# Editing a minibinder against a Salmonella shikimate transporter

A tyrosine on one of the target's strands lay at the centre of the site, contacted by both interface helices of a 63-residue minibinder. The target was a sequence from the shikimate transporter of Salmonella enterica. All structures and binding outcomes were computational predictions, and none was measured.

Target sequence: MPFTTVFCIFINLGLGETINLAKNAVPATRRVNSKPLSGDITLWASDVEAISADAVGEITDNGTMASANTPGWWRVSVSNSDSVADFPTYPDGSKLYSYGYMFVEKIGEVWFQHYYAHMGANAKRQDWGTEPNTSRPWVIDYNTANKPSAGDVGALPITGGCLNGRFRRNDKSGKKCRPGDTAG

Starting binder: SQKQKDLNENRARLKNVQKSLAEDEAKLASGEGTENTKRMATDDKAYIVDLQAAIARLEAELA

Predicted complex (target, then binder):
Amino acid sequence: MPFTTVFCIFINLGLGETINLAKNAVPATRRVNSKPLSGDITLWASDVEAISADAVGEITDNGTMASANTPGWWRVSVSNSDSVADFPTYPDGSKLYSYGYMFVEKIGEVWFQHYYAHMGANAKRQDWGTEPNTSRPWVIDYNTANKPSAGDVGALPITGGCLNGRFRRNDKSGKKCRPGDTAG
Amino acid sequence: SQKQKDLNENRARLKNVQKSLAEDEAKLASGEGTENTKRMATDDKAYIVDLQAAIARLEAELA
């Protein structure tokens, strides 16, 4: 046999670079999020603790808002808001528009629920525990879709009213306000 | 696709909101409606317009 060595054979065949490429390749036993790189990998939003682009659930008639116990966006598709016992409700007993989306988050032991009605009304609540809020009242935002009244901000309405004993509005009747009278 | 999912969801929601509106209008026609019933019907009508526009846009994008 000629004086050829195993090393010379590798170099003459151009395998030196092939060996280096193989050494530097990512092994198929490498994992991404505990998924082996033995083929194409699908990553979901939950694999990276992201918020899904899809709604994670839906509230419908006869459900509860508190049952939204998965962080993410929830569809709210309620045709009869009286069928949802914990539906966001104004202080006068009327309900927010019953189609919209609710954002749910859990941070430590705190649950957050923030409802966005399609027409722009907002309601939010938060509580502590293993379940989303079932006992705390909704807090409803004033905005251009839910303007405050004069009474809500401690003001006199345009129609007038009483200040606590120090001011009278004279109308045609000339009536007086007394301490303890309620401004309307 | 995500656009096809969005189209399917908007179509389903449109059917639900149209049903909600029909029920509210029936209550109002029978004299059983409240001021809340009127507000809901007004909002349903506005949402139907928005849903129809969104559906038309998605249909054009998927064509």
């Amino acid at each position: 046999m000629p004086f050829t060595t195993v090393f010379c054979i590798f170099i003459n065949l151009g395998l030196g670079e092939t060996i280096n490429l193989a050494k530097n390749a990512v092994p198929a036993t490498r994992r991404v999020n505990s998924k082996p790189l033995s083929g194409d990998i699908t990553l979901w939003a939950s694999d990276v603790e992201a918020i899904s682009a899809d709604a994670v659930g839906e509230i419908t008639d006869n459900g509860t808002m508190a049952s939204a116990n998965t962080p993410g966006w929830w569809r709210v598709s309620v045709s009869n808001s009286d069928s949802v016992a914990d539906f966001p409700t104004y202080p006068d007993g009327s309900k927010l528009y019953s189609y919209g989306y609710m954002f749910v988050e859990k941070i430590g032991e705190v649950w957050f629920q923030h409802y966005y009605a399609h027409m722009g009304a907002n309601a939010k609540r938060q509580d502590w525990g293993t379940e989303p809020n079932t006992s705390r009242p909704w807090v409803i935002d004033y905005n251009t879709a839910n303007k405050p009244s004069a009474g809500d901000v401690g003001a006199l309405p345009i129609t007038g009213g009483c200040l606590n004993g120090r001011f009278r509005r004279n109308d045609k009747s000339g009536k007086k306000c007394r301490p303890g009278d309620t401004a309307g | 696709s995500q656009k096809q999912k969005d189209l399917n969801e908007n179509r389903a929601r449109l059917k639900n909101v149209q049903k909600s509106l029909a029920e509210d209008e029936a209550k109002l026609a029978s004299g059983e409606g409240t001021e809340n019933t009127k507000r809901m019907a007004t909002d349903d009508k506005a949402y139907i317009v928005d849903l129809q526009a969104a559906i038309a846009r998605l249909e054009a994008e998927l064509a």

Binder helix 1 ran past target Asp54, Arg75, Ser77 and Tyr99, while helix 2 met target Tyr97, Tyr99, His118 and Met119. Each step made two edits to the best design so far, and every edited residue belonged to the binder.

## Step 1: Glu9Arg + Arg39Met

The binder with Glu9Arg + Arg39Met was predicted to underperform the starting design by a wide margin. Glu9 in helix 1 had formed a salt bridge with target Arg75, and Arg39 in helix 2 had hydrogen-bonded to target Ser94. The variant could not be placed reliably. Repulsion between Arg9 and Arg75 was a plausible cause, although methionine also lacked the donor groups of Arg39.

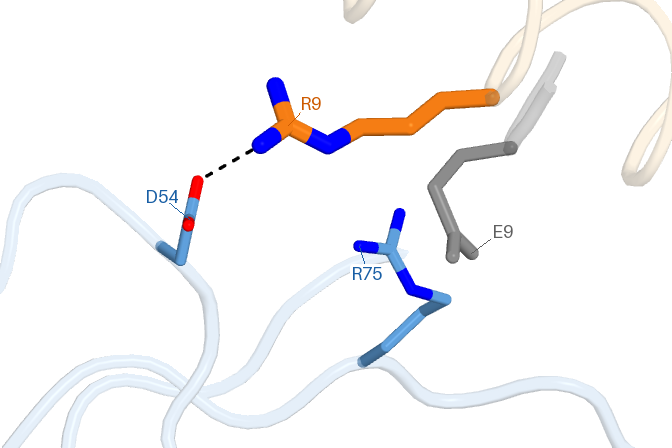
Glu9Arg near target Asp54 and Arg75, with the old side chain in gray, the new one in orange and target residues in blue. The close-ups each come from a single predicted structure, whose polar contacts are dashed; some don't hold up in repeat predictions, and the text doesn't count them.

## Step 2: Lys5Glu + Asp50Glu

The computed effect of Lys5Glu + Asp50Glu was little change in binding, so neither edit was kept. Position 5 lost its salt bridge with target Asp54. Glu50 preserved the hydrogen bond to target His118 but not the packing, and binder Ala46 no longer rested on target Met119. These peripheral contacts appeared dispensable in this combination.

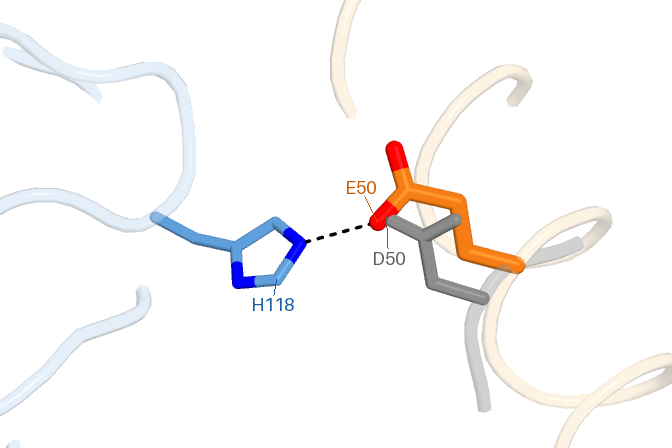
Asp50Glu beside target His118.

## Step 3: Val17Ile + Asp44Glu

Adding Val17Ile + Asp44Glu was expected to make binding much weaker. Val17 had packed against target Tyr99, and Asp44 had both hydrogen-bonded to and packed against target Tyr97. Each edit added just one carbon, yet no dependable complex emerged, suggesting a close fit at one or both tyrosines.

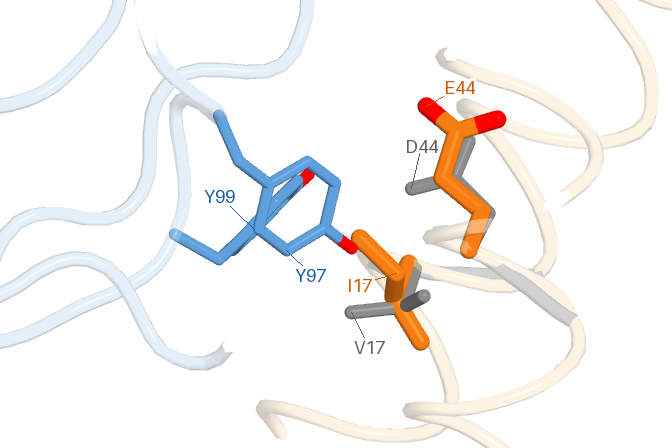
Val17Ile + Asp44Glu laid onto the earlier pose, with target Tyr97 and Tyr99.

## Step 4: Arg13Ile + Asp43Pro

Variant Arg13Ile + Asp43Pro behaved in the prediction as a severely compromised binder, with an uncertain position on the target. Arg13 had hydrogen-bonded to target Ser77 and the backbones of Val76 and Gly100, and had packed on Tyr101. An isoleucine side chain could supply none of those bonds. Proline, replacing an aspartate that lay against target Tyr97 and Met119, may also have distorted helix 2.

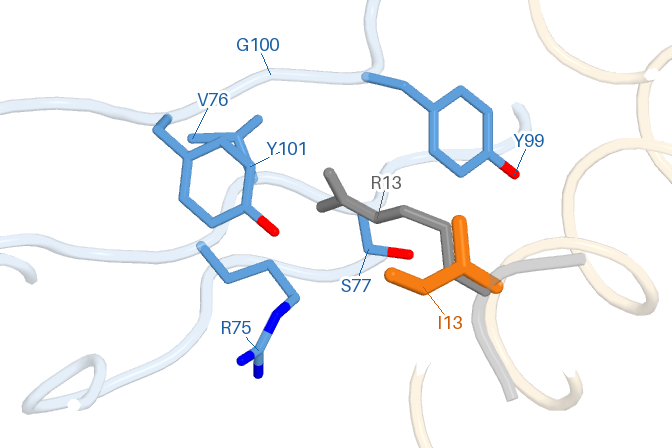
Arg13Ile among target Arg75, Val76, Ser77, Gly100 and Tyr101.

## Step 5: Glu9Lys + Asp44Thr

The binder with Glu9Lys + Asp44Thr was predicted to fall far short of the best design so far, and its placement was unresolved. Lysine put a positive charge where Glu9 had paired with target Arg75. Threonine removed the carboxylate that had bonded to target Tyr97, so both helices probably lost an anchor.

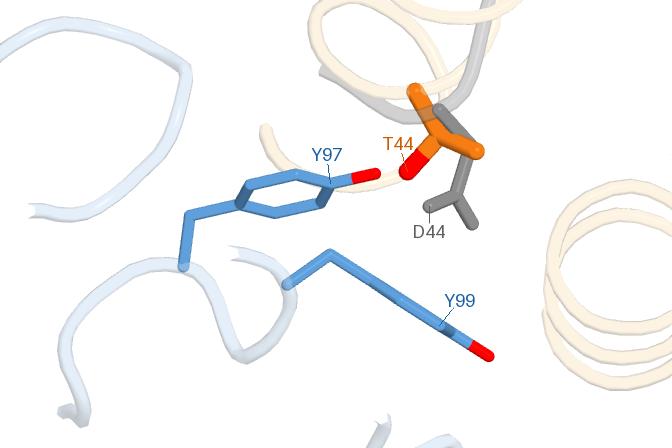
Asp44Thr laid onto the earlier pose, with target Tyr97 and Tyr99.

## Step 6: Ser20Tyr + Asp44Pro

The predicted effect of Ser20Tyr + Asp44Pro was much weaker binding. The small Ser20 had fitted against target Ser79 and Tyr99, hydrogen-bonding to the latter, and a ring may have crowded that space. Proline could not reproduce the bond from Asp44 to target Tyr97 and tends to break helices. No credible arrangement was obtained to separate these explanations.

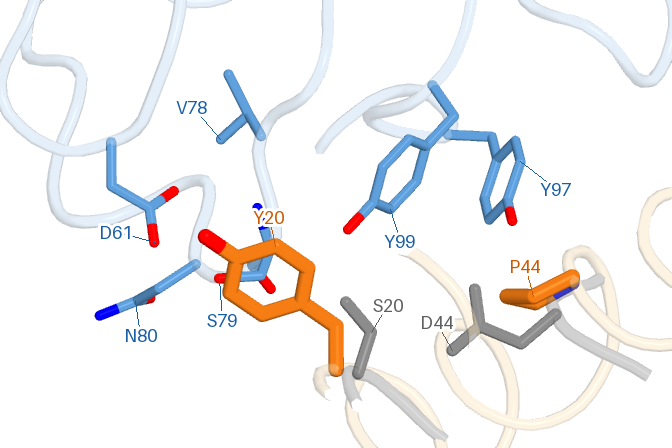
Ser20Tyr + Asp44Pro laid onto the earlier pose, near target Ser79, Tyr97 and Tyr99.

## Step 7: Arg13Asn + Ala46Leu

Adding Arg13Asn + Ala46Leu was expected to weaken binding. Asn13 only grazed target Arg75 and Tyr101, without any of the arginine's hydrogen bonds, whereas Leu46 packed on target Met119 as alanine had. As with isoleucine, the shorter side chain at position 13 was the likelier problem.

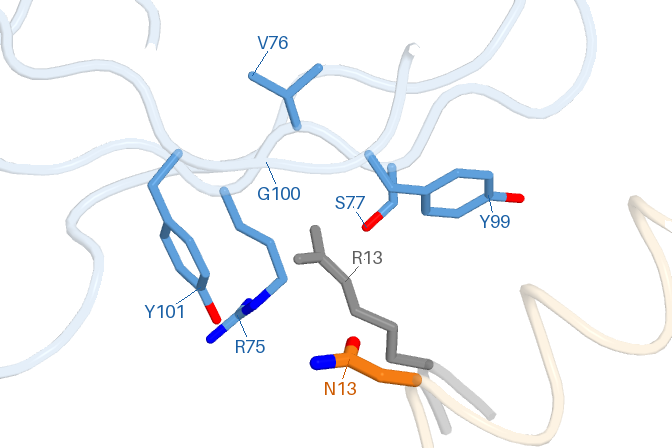
Arg13Asn near target Arg75, Val76, Ser77, Gly100 and Tyr101.

## Step 8: Glu9Lys + Tyr47His

Variant Glu9Lys + Tyr47His was modelled as a compromised binder. Lys9 made only marginal contact with target Asp54 and Arg75, and binder Lys5 lost its bridge to Asp54. His47 retained the tyrosine's packing on target Tyr97, Tyr99 and His118 and added hydrogen bonds to Tyr97 and His118. The contacts therefore pointed to the charge reversal as the main cost.

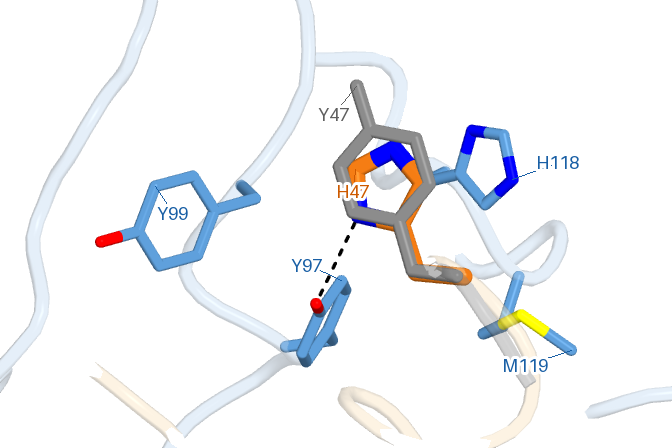
Tyr47His among target Tyr97, Tyr99, His118 and Met119.

## Step 9: Asn16His + Ala53Glu

The binder with Asn16His + Ala53Glu was predicted to outbind the best design so far, and both edits were carried forward. Asn16 in helix 1 had made a backbone hydrogen bond to target Tyr99. His16 kept it, added another bond to Tyr99 and packed against target Ser77 and Tyr99, as suits a flat, polar ring. Binder position 53 had no stable contact before or after, making histidine the likelier, though unproven, contributor.

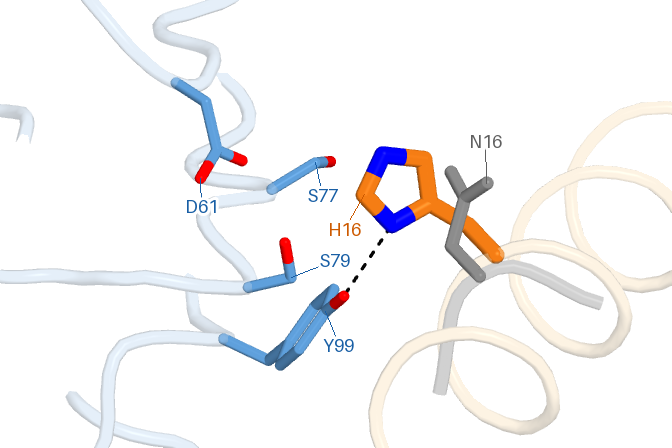
Asn16His beside target Ser77, Ser79 and Tyr99.

## Step 10: Glu9Ser + Val17Arg

The predicted effect of Glu9Ser + Val17Arg was much weaker binding. Ser9 lost the bridge and packing with target Arg75. Arg17 still packed on target Tyr99 and gained hydrogen bonds to Tyr97, Ser98 and the Val78 backbone. However, the binder shifted, and its Gln2 and Lys5 both let go of target Asp54. The new bonds apparently did not offset the anchoring lost along helix 1.

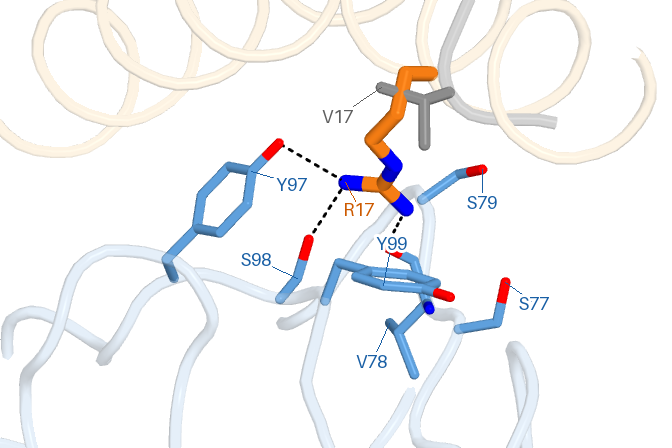
Val17Arg near target Val78, Tyr97, Ser98 and Tyr99.

## Step 11: Arg39Lys + Asp50Asn

Adding Arg39Lys + Asp50Asn was expected to loosen binding. Lys39 scarcely reached target Ser94, to which arginine had hydrogen-bonded. Asn50 kept the bond to target His118 but gave up the charge and packing, and binder Gln2 lost its bond to target Asp54. Since Glu50 had shed the same packing without a net penalty, the missing charge or lost bonds seemed likelier causes.

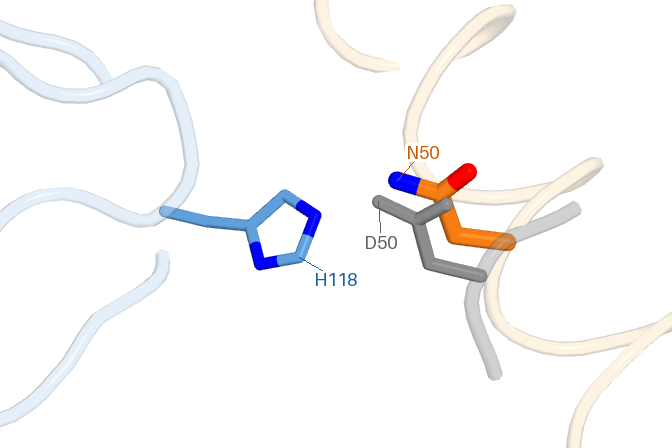
Asp50Asn beside target His118.

## Step 12: His16Leu + Tyr47Glu

Variant His16Leu + Tyr47Glu behaved computationally as a far poorer binder and could not be positioned with confidence. Leucine lacked the polar ring that His16 had laid against target Ser77 and Tyr99. Glutamate replaced the ring that had packed on target Tyr97, Tyr99 and His118 with a charge. Tyr99 thus lost two aromatic partners together, which may explain the decline.

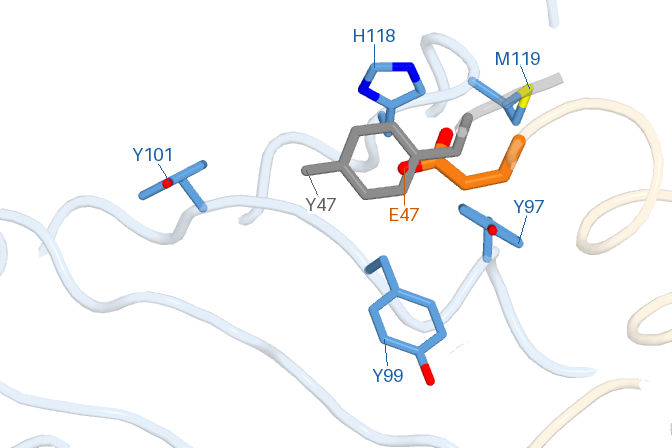
Tyr47Glu among target Tyr97, Tyr99, His118 and Met119.

## Step 13: Glu9Trp + Ser20Gln

The binder with Glu9Trp + Ser20Gln was predicted to trail the best design so far by a large margin, and no reliable complex was found. Tryptophan could not form the salt bridge to target Arg75. Glutamine, like tyrosine earlier, may have been too large for the space Ser20 occupied against target Ser79 and Tyr99.

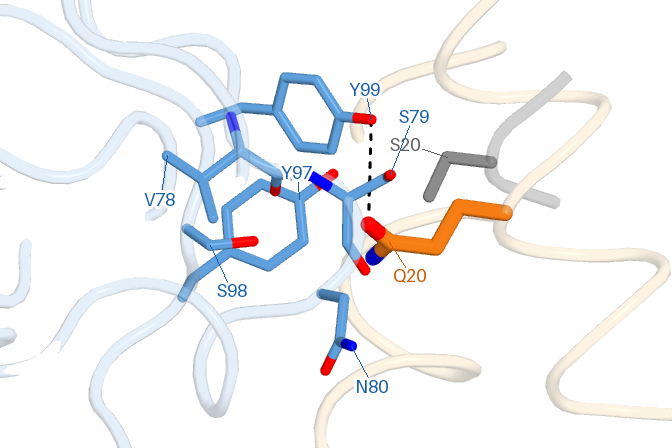
Ser20Gln near target Ser79, Tyr97 and Tyr99.

## Step 14: Asn36Gln + Met40Asp

The predicted effect of Asn36Gln + Met40Asp was stronger binding, and both helix 2 edits were kept. Asn36 had only brushed target Ser94 and Lys95. The longer Gln36 packed on both and hydrogen-bonded to target Ser81 and the Lys95 backbone. Asp40 gave up methionine's packing on target Ser79, Tyr97 and Tyr99, leaving a faint contact with Tyr97. A close approach between the like charges of binder Arg13 and target Arg75 also disappeared. Glutamine's reach plausibly helped, but neither edit was tested alone.

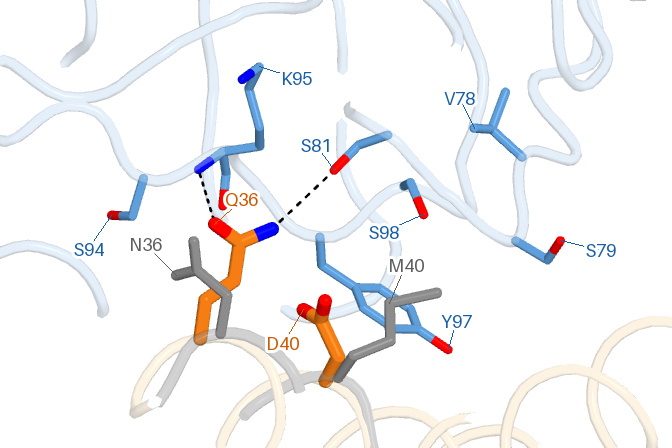
Asn36Gln + Met40Asp near target Ser79, Ser81, Ser94, Lys95 and Tyr97.

## Step 15: Asp40Glu + Tyr47Thr

Adding Asp40Glu + Tyr47Thr was expected to weaken binding sharply, and the variant's placement was uncertain. Asp40 had hardly engaged target Tyr97, whereas Tyr47 had packed on target Tyr99 and His118. Threonine was probably too small to span those rings, although the longer Glu40 could also have interfered.

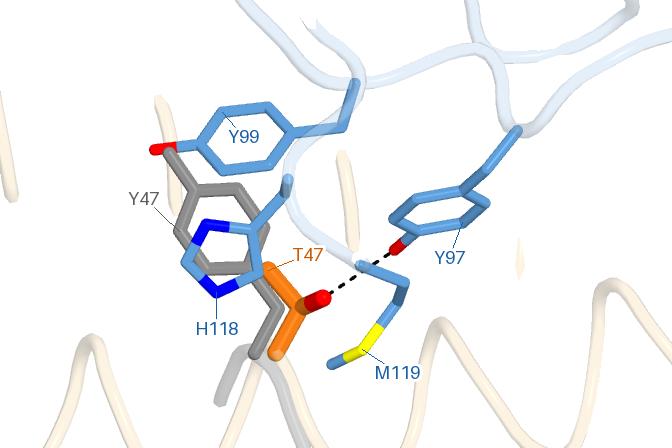
Tyr47Thr among target Tyr97, Tyr99, His118 and Met119.

## Step 16: Gln2Arg + Asp24His

Variant Gln2Arg + Asp24His was modelled as an improved binder, and both edits were retained. Arg2 turned a hydrogen bond with target Asp54 into a salt bridge. His24 bonded to the backbone of target Ser79, where aspartate had made no lasting contact. Binder His16 regained packing on target Ser77, while Gln36 lost its packing on target Ser94. The gain may have come from securing either end of helix 1, or both.

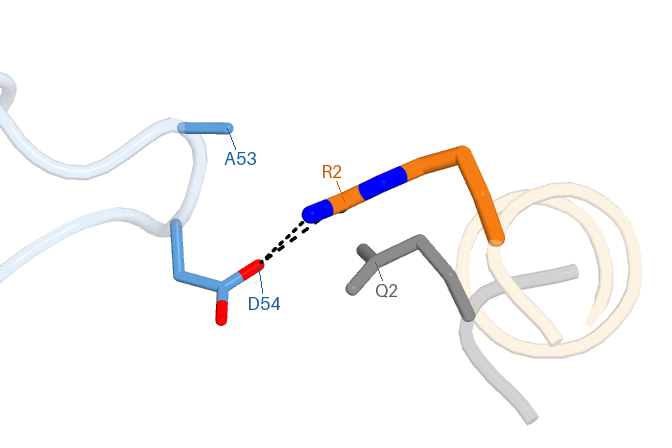
Gln2Arg near target Ala53 and Asp54.

## The final design and what the target wanted

The best design overall carried Gln2Arg + Asn16His + Asp24His + Asn36Gln + Met40Asp + Ala53Glu. It was predicted to bind far better than the starting design, with a confidently modelled interface.

Final binder: SRKQKDLNENRARLKHVQKSLAEHEAKLASGEGTEQTKRDATDDKAYIVDLQEAIARLEAELA

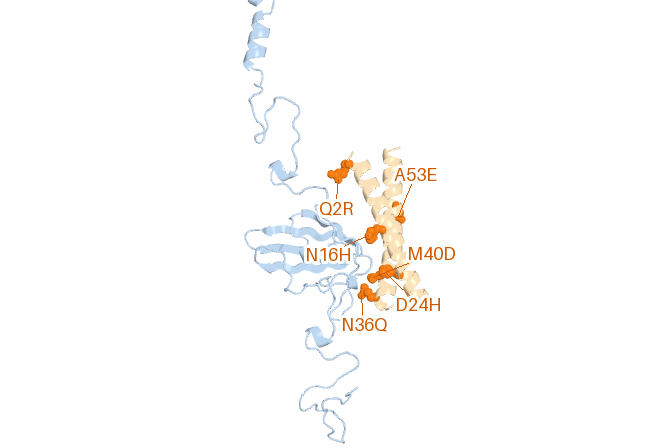
The whole final complex, with the target in pale blue, the binder in pale orange and the side chains that differ from the start as orange spheres.

Because edits came in pairs, the preferences at single positions remained inferences. On helix 1, the predictions favored an acid at position 9 facing target Arg75, and a long hydrogen-bond donor, Arg13, reaching target Val76, Ser77 and Gly100. Around target Tyr99 they favored a polar ring at 16 and compact side chains at 17 and 20. Arg2 opposite target Asp54 and His24 beside target Ser79 extended the interface, while Lys5 appeared less important.

On helix 2, the predictions favored Gln36 reaching the target Lys95 backbone, Asp44 bonding to target Tyr97, an aromatic ring at 47 among target Tyr97, Tyr99 and His118, and an acid at 50 beside His118. Methionine at 40 was not required. They disfavored removing or reversing the charge at 9, shortening 13, enlarging 17 or 20, replacing Asp44, losing the ring at 47 and placing proline within helix 2.